# Substitutions in an antibody Fv against a GNAT family acetyltransferase

A lone phenylalanine, the only aromatic residue in the site, sits in a loop leading into a helix with an acidic patch. The target is a GNAT family acetyltransferase from Crocosphaera watsonii, a Syn7942_2240 homolog, and the sequence shown may be just one domain of it. Every structure and every effect on binding described here is computed, not measured.

Target: MCYEIVEQFNAAQIEDLCELYKLSWWGDDRQIPDIKIMLDNSDINLGICEKKSQKLVGFTRVLTDYIYRATIYVIIN

Starting Fv: VH: QVQLQQSGPRLVRPSQTLSLTCAISGDSISSGYLEWSWIRQSPSRGLEWLGRTWVLSKWSNDYAVSVKSRITVNPDTSRNQFTLQLNSVTPEDTALYYCARIGDSGEYLLNTFDYWGQGTLVTVSS VL: QSALTQPASVSGSPGQSITISCTGTSSAVKKLKYVSWYQQHPDKAPKVLLYEDSKRPSGVSSRFSGSKSGNTASLTISGLQAEDQADYHCSSQATTSEYVFGGGTKLTVL

Structure prediction before any mutation:
């Protein structure tokens, strides 16, 4: 299985991200509109996609002021 | 080979609905992780993205804020095509209209308009 | 008003290199995402030249290259040829839900 890293997602991959949150061990039920707002307001977004299917299977985002702090959020299936 | 063939009327009166069709060959409109868009071009505004449709769990749409109140993009899976409807047109809607595919990452060019229709010049005039 | 700013025109002589910029405006594009570039000859649909800032599709000459630094993407055309005379458009997403294009740049090959 080949993977690639992407810095932004198409609409179907945003649906995959919604599913990653729903299937997380803590049961996150974020809705698509909130996920779009989250992505638009994160300083760095990184995704891991299966090359053949284009399915998003891993995600991380970073909030940073580029000076003092960065906070890293990770979800992977 | 993917081809997008446009059709529809070229003259529309103000206040009426502009309707265009984009027929897809060499690909399926239901292909996952692809998106199907309408774009227009005018001398004053250049290229302007209007909206997209796609399907994974269900058919969905996003529309440009500037036209969101007037636009509908509808897939037709049985005919392998999608349509643009733009309501309440004015002369400012006169433009060359294109349909386009938005590809996916790798071979399909993520977030990129990789195949375009031939263009349809639509004039809005009384 | 365009969310991506391009120069209205650029010119160069055969064999030279030129660069076309594409800059996000702070009101519409706070952080420039993946940029794609399109070439459009008169009376023809745009054709993709670059995607994901700098990647070339199969069949696009290596004379076309791209880069991005800060909120500005650049298309560079080396070894200019007469057939490079065309309009060039950049595109990116203003948000996860909306695509935008630059105003376009007319390249004249002298």
């Amino acid at each position: 299985m080949c993977y690639e890293i992407v810095e932004q997602f198409n609409a179907a991959q945003i649906e995959d991200l919604c599913e990653l949150y729903k299937l997380s061990w803590w049961g996150d039920d974020r809705q698509i509109p909130d996920i779009k707002i989250m992505l638009d307001n994160s300083d760095i977004n990184l995704g891991i996609c299966e090359k053949k299917s284009q399915k998003l299977v891993g995600f991380t985002r970073v909030l940073t002021d580029y000076i003092y702090r960065a906070t890293i959020y990770v979800i992977i299936n | 080979q993917v081809q997008l063939q446009q059709s529809g009327p070229r003259l529309v009166r103000p206040s009426q609905t502009l309707s265009l069709t984009c027929a897809i060959s060499g690909d399926s409109i239901s292909s996952g992780y692809l998106e199907w868009s309408w774009i227009r071009q005018s001398p004053s505004r250049g290229l302007e993205w209007l909206g997209r449709t796609w399907v994974l769990s269900k058919w969905s749409n996003d529309y440009a804020v500037s036209v969101k109140s007037r636009i509908t993009v509808n897939p037709d899976t049985s005919r392998n095509q999608f349509t643009l409807q733009l309501n309440s047109v004015t002369p400012e809607d006169t433009a060359l209209y294109y349909c386009a595919r938005i590809g996916d990452s790798g071979e399909y060019l993520l977030n990129t308009f990789d195949y375009w229709g031939q263009g349809t010049l639509v004039t809005v005039s009384s | 008003q365009s969310a991506l700013t391009q120069p209205a025109s650029v010119s160069g002589s055969p064999g030279q290199s030129i660069t076309i910029s594409c800059t996000g405006t702070s009101s519409a594009v706070k952080k420039l995402k993946y940029v794609s570039w399109y070439q459009q000859h008169p009376d023809k649909a745009p054709k993709v030249l670059l995607y994901e800032d700098s990647k070339r599709p199969s069949g696009v000459s290596s004379r076309f290259s791209g880069s991005k630094s800060g909120n500005t993407a650049s298309l560079t055309i080396s070894g200019l040829q007469a057939e490079d005379q065309a309009d060039y458009h950049c595109s990116s997403q203003a948000t996860t839900s909306e695509y935008v294009f630059g105003g376009g740049t007319k390249l004249t090959v002298l």

Numbering runs sequentially along each chain, not by an antibody scheme. Antibody residues are marked heavy or light, and the other numbered residues belong to the target.

## Heavy L56R

Heavy L56R, in CDR-H2, is expected to enhance affinity. The leucine rests against Ala12 and Glu15 of the target helix. Arginine keeps those contacts and adds a salt bridge to Asp16, which probably outweighs its closeness to the positive Lys55. This mutant becomes the current lead.

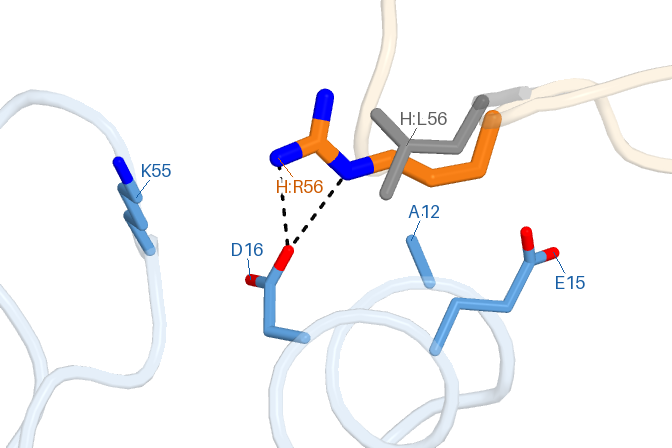
Heavy L56R, with the old side chain in gray, the new one in orange, and target Ala12, Glu15, Asp16 and Lys55 in blue. Dashes in these pictures mark polar contacts in a single prediction; the description keeps to bonds found in a majority of the models.

## Light T96Y

Light T96Y, in CDR-L3, is also expected to enhance affinity. Threonine touches Leu39 and hydrogen-bonds to Asp40 through its backbone. Tyrosine gives up that bond but spreads across Phe9, Ile14, Lys36, Leu39 and Asp40, and a broad ring plausibly suits this partly hydrophobic surface. Meanwhile, heavy Asn111 switches from Gln8 to the Phe9 backbone. The substitution is carried forward.

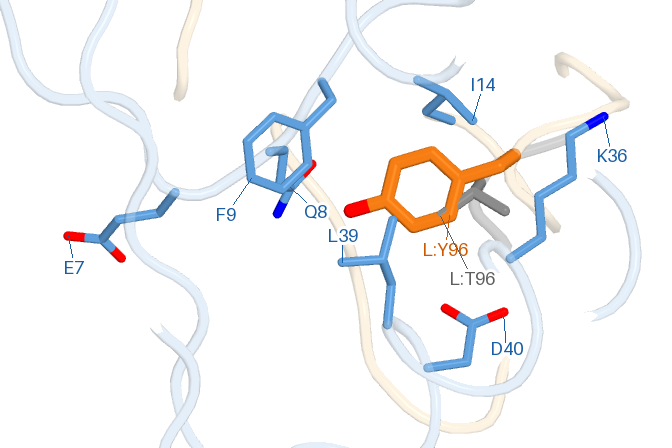
Light T96Y with target Phe9, Ile14, Lys36, Leu39 and Asp40.

## Heavy D104G and light A94L

Together, heavy D104G and light A94L are expected to enhance affinity. In CDR-H3, the aspartate grazes Gln54, and the glycine grazes Asn10 and Gln54. Light position 94 makes no lasting target contact in either form. Heavy Ser105 gains a hydrogen bond to Glu4, so the loop may settle differently, but neither substitution can be credited alone. Both join the current lead.

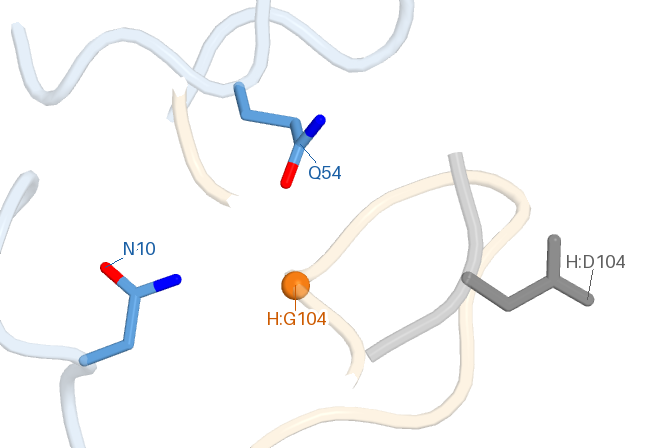
Heavy D104G near target Asn10 and Gln54, with the old binder laid onto the new pose.

## Heavy W54G

Heavy W54G is expected to reduce affinity sharply. This CDR-H2 tryptophan lies against Ala11 and hydrogen-bonds to Glu15, whereas glycine has no persistent contact. Removing the indole probably loosens the hold on the helix, and the current lead keeps it.

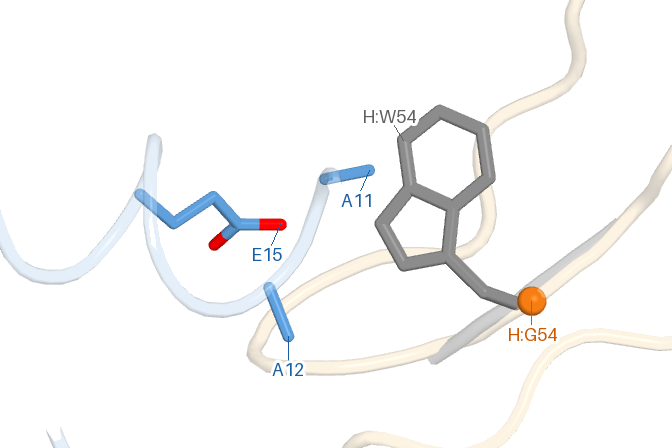
Heavy W54G beside target Ala11, Ala12 and Glu15.

## Heavy W54L and light K33Y

Pairing heavy W54L with light K33Y is expected to reduce affinity. Leucine contacts Ala11 and Ala12 but cannot make tryptophan's hydrogen bond to Glu15. In CDR-L1, tyrosine stays against Gln8 but trades lysine's salt bridge with Asp40 for a hydrogen bond. Either loss could be responsible, and neither substitution is kept.

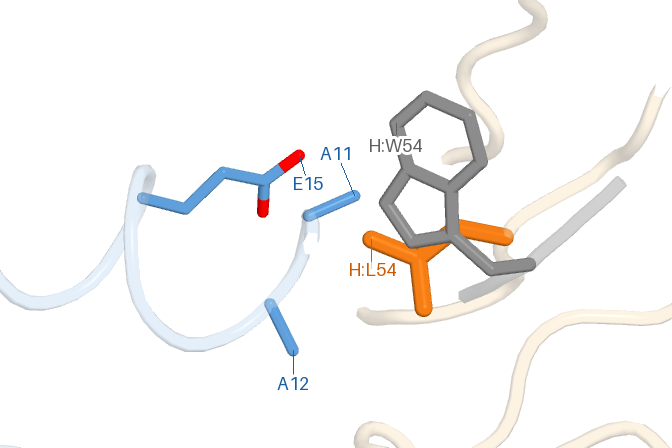
Heavy W54L with target Ala11, Ala12 and Glu15.

## Heavy Y33V and light T95H

Heavy Y33V with light T95H is expected to leave affinity about the same. In CDR-H1, valine retains the backbone hydrogen bond to Asn10 but loses tyrosine's bond to Asp16 and its broad contact with the helix and the Ser53 to Lys55 loop. Histidine merely brushes Lys36 and Asp40, much as threonine brushes Asp40. The contacts do not readily explain why so much can go, and compensation is possible. The current lead stands.

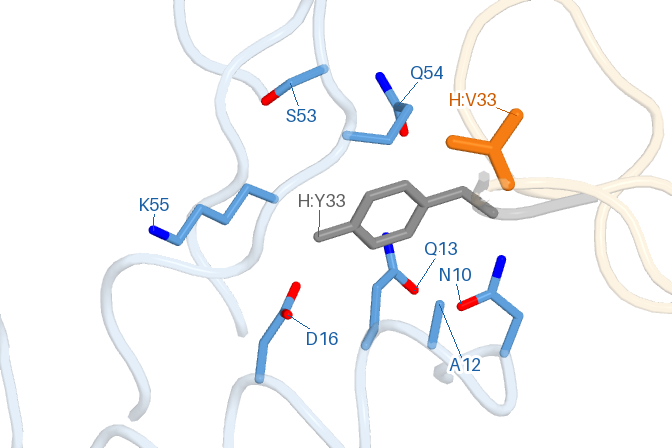
Heavy Y33V among target Asn10, Ala12, Gln13, Asp16 and Ser53 to Lys55.

## Heavy N111Q

Heavy N111Q, in CDR-H3, is expected to reduce affinity. Both amides hydrogen-bond to the Phe9 backbone, but glutamine loses asparagine's contact with Asn10. The extra methylene may spoil a close fit, and asparagine stays.

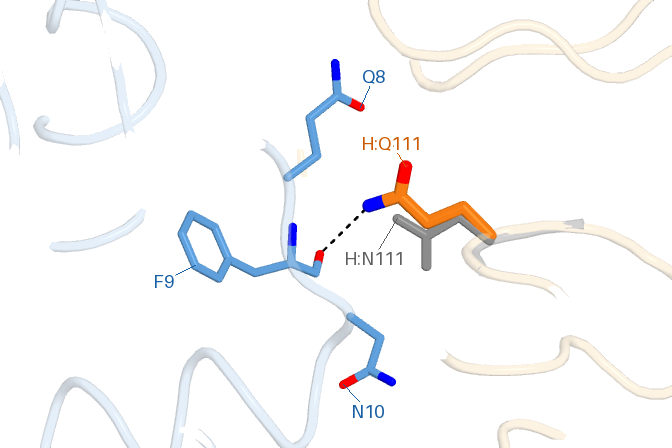
Heavy N111Q alongside target Gln8, Phe9 and Asn10.

## Heavy R56E

The charge reversal heavy R56E is expected to reduce affinity greatly. Glutamate still meets Ala12 and Glu15, but the salt bridge disappears and a negative charge now faces Glu15 and Asp16. Heavy Ser57 also loses its backbone bond to Glu15. Repulsion likely adds to these losses, and the mutant is dropped.

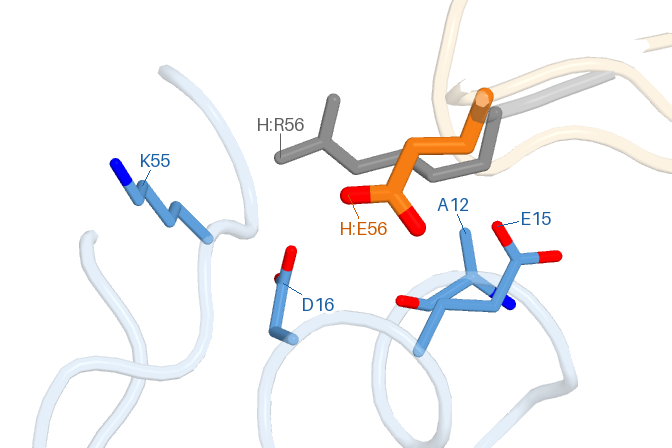
Heavy R56E with target Ala12, Glu15, Asp16 and Lys55.

## Heavy S105Y

Heavy S105Y is expected to reduce affinity. In the current lead, this CDR-H3 serine hydrogen-bonds to Glu4 and Gln13. Tyrosine instead lies along Lys51 and Gln54 and bonds to the Lys51 backbone, while heavy Gly106 loses its bond to Glu4. The serine's polar network seems worth more than the added surface, and serine is retained.

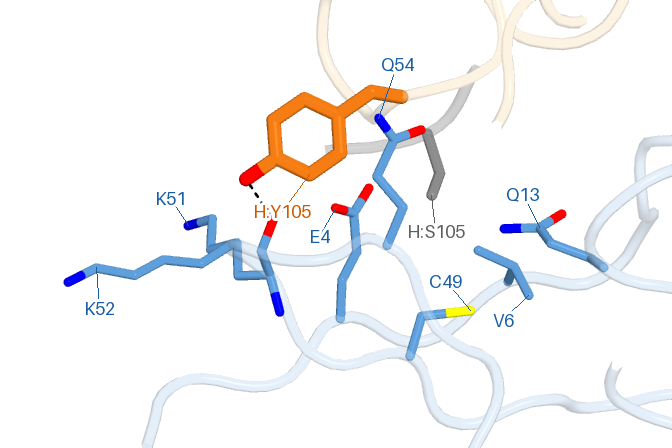
Heavy S105Y amid target Glu4, Gln13, Lys51 and Gln54.

## Light Y96L

Exchanging a ring for a branched chain, light Y96L is expected to reduce affinity. Leucine still reaches Ile14, Lys36, Leu39 and Asp40 but misses Phe9. That suggests the contact between the aromatic residues matters, and tyrosine remains.

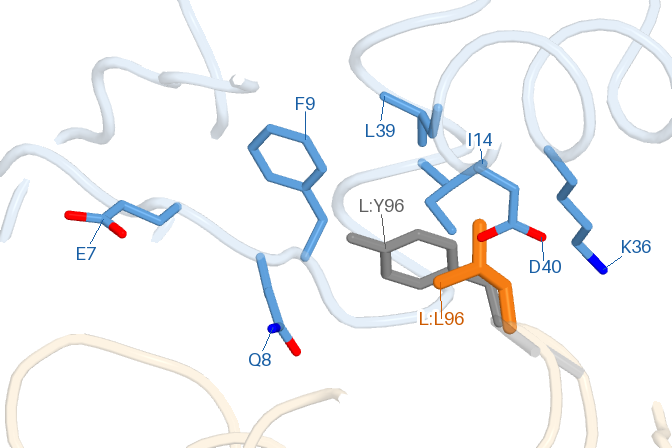
Light Y96L with target Phe9, Ile14, Lys36, Leu39 and Asp40.

## Heavy R56I

Heavy R56I is expected to reduce affinity too. Isoleucine preserves contact with Ala12 and Glu15, but the Asp16 salt bridge goes, as do the bonds from heavy Ser57 to Glu15. The penalty is milder than with glutamate, consistent with losing an attraction without adding a repulsion. Arginine stays.

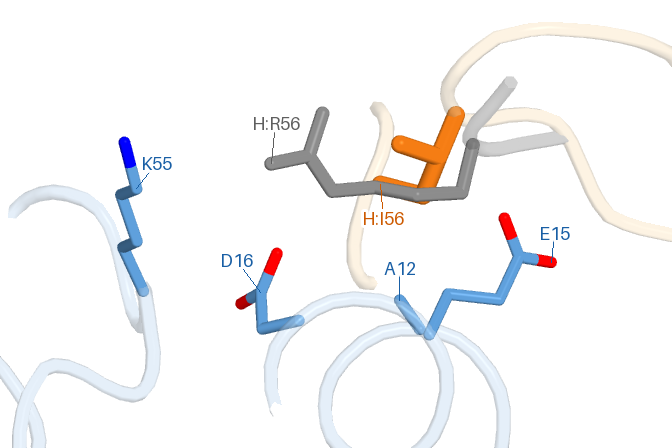
Heavy R56I near target Ala12, Glu15, Asp16 and Lys55.

## Light Y96T

The reversion light Y96T is expected to reduce affinity. Threonine recovers its backbone bond to Asp40 and touches Ile14 and Leu39, but no longer covers Phe9 or Lys36. Broad coverage again appears more valuable than that bond, and the current lead is unchanged.

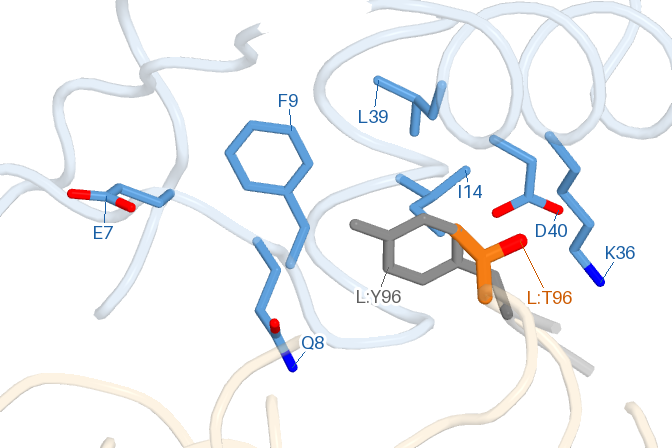
Light Y96T beside target Phe9, Ile14, Lys36, Leu39 and Asp40.

## Light T95V

With light T95V, expected affinity is essentially unchanged. Threonine only skims Asp40, whereas valine settles against Lys36 and Asp40. However, light Tyr96 exchanges its Asp40 contact for one with Gln8, so contact may simply be redistributed. The substitution is not adopted.

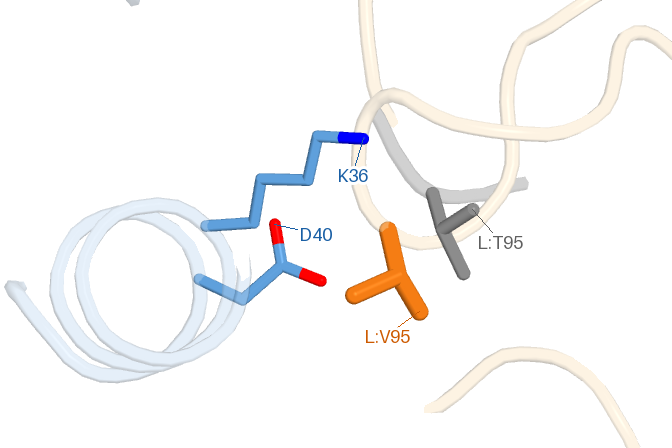
Light T95V with target Lys36 and Asp40.

## Light Y34P and light Y96T

Combining light Y34P and light Y96T is expected to reduce affinity severely. Proline in CDR-L1 still touches Gln8 but loses tyrosine's backbone hydrogen bond to it, plausibly because it has no amide hydrogen. Of the surface that light Tyr96 covers, threonine retains just Ile14. Since light Y96T alone costs less, the proline probably adds to the damage. Both are discarded.

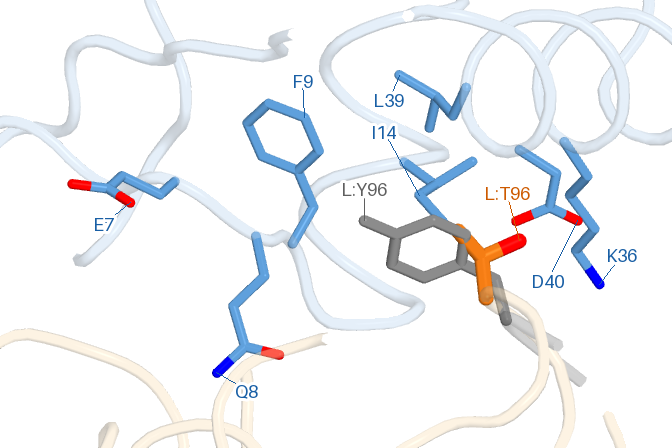
Light Y96T with target Gln8, Phe9, Ile14, Lys36, Leu39 and Asp40.

## Heavy N111Y

Heavy N111Y is expected to reduce affinity. Tyrosine extends across Gln8, Phe9 and Asn10, bonding to the backbone of Gln8 instead of Phe9. Yet heavy Ser105 loses its bonds to Glu4, Gln13 and Gln54, suggesting that the bulk disturbs the rest of CDR-H3. The current lead keeps asparagine.

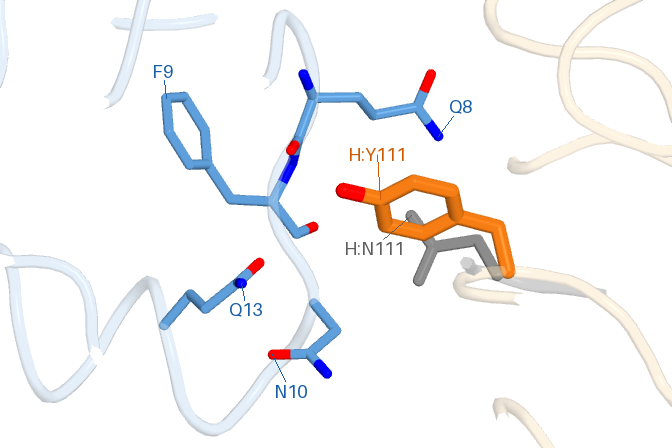
Heavy N111Y among target Gln8, Phe9, Asn10 and Gln13.

## Heavy R52W

In CDR-H2, heavy R52W is expected to reduce affinity. Arginine sits near the similarly charged Lys36, and tryptophan removes that pairing but scarcely reaches Ala11. Heavy Asn111 loses its bond to the Phe9 backbone and heavy Leu110 leaves Asn10. These indirect losses may outweigh the new contacts that heavy Glu35 makes with Asn10 and Ala11. Arginine is retained.

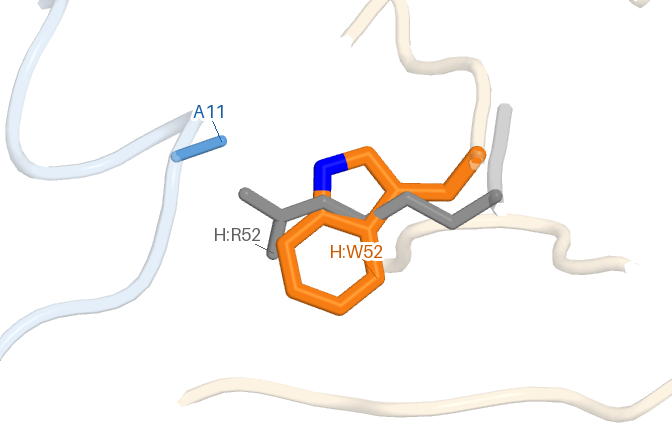
Heavy R52W beside target Ala11.

## The final design: heavy L56R and D104G, light A94L and T96Y

The best design overall carries heavy L56R, heavy D104G, light A94L and light T96Y. Together they are expected to enhance affinity greatly over the starting Fv.

Final Fv: VH: QVQLQQSGPRLVRPSQTLSLTCAISGDSISSGYLEWSWIRQSPSRGLEWLGRTWVRSKWSNDYAVSVKSRITVNPDTSRNQFTLQLNSVTPEDTALYYCARIGGSGEYLLNTFDYWGQGTLVTVSS VL: QSALTQPASVSGSPGQSITISCTGTSSAVKKLKYVSWYQQHPDKAPKVLLYEDSKRPSGVSSRFSGSKSGNTASLTISGLQAEDQADYHCSSQLTYSEYVFGGGTKLTVL

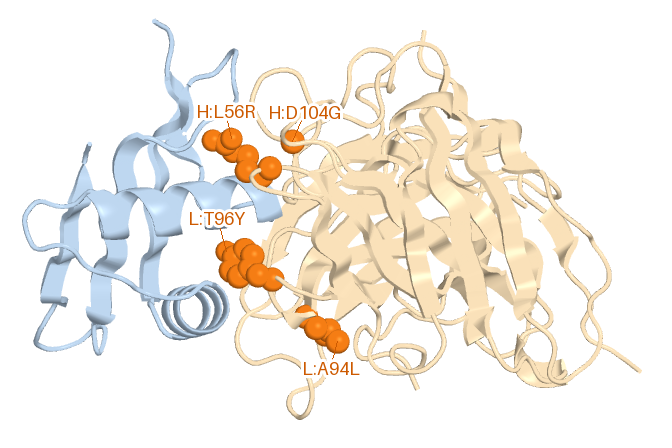
The whole final complex, with the target pale blue, the binder pale orange and the side chains that differ from the start as orange spheres.

## What this target wants

At the acidic helix, the predictions favor a long, positive side chain at heavy 56 to reach Asp16, with tryptophan at heavy 54 against Ala11 and Glu15. Over Phe9, Ile14 and Leu39, they favor an aromatic ring at light 96, where tyrosine outperforms leucine and threonine.

In CDR-H3, the modelled preference is for compact polar residues: serine at heavy 105 for Glu4 and Gln13, and asparagine at heavy 111 for the Phe9 backbone. Arginine is preferred to tryptophan at heavy 52. Heavy Gly104 and light Leu94 are supported only as a pair, while heavy Tyr33 may matter less than its extensive contacts suggest.

The predictions argue most strongly against negative charge at heavy 56, glycine at heavy 54 and, by inference, proline at light 34. They also disfavor bulk in CDR-H3 that gains surface at the expense of existing hydrogen bonds.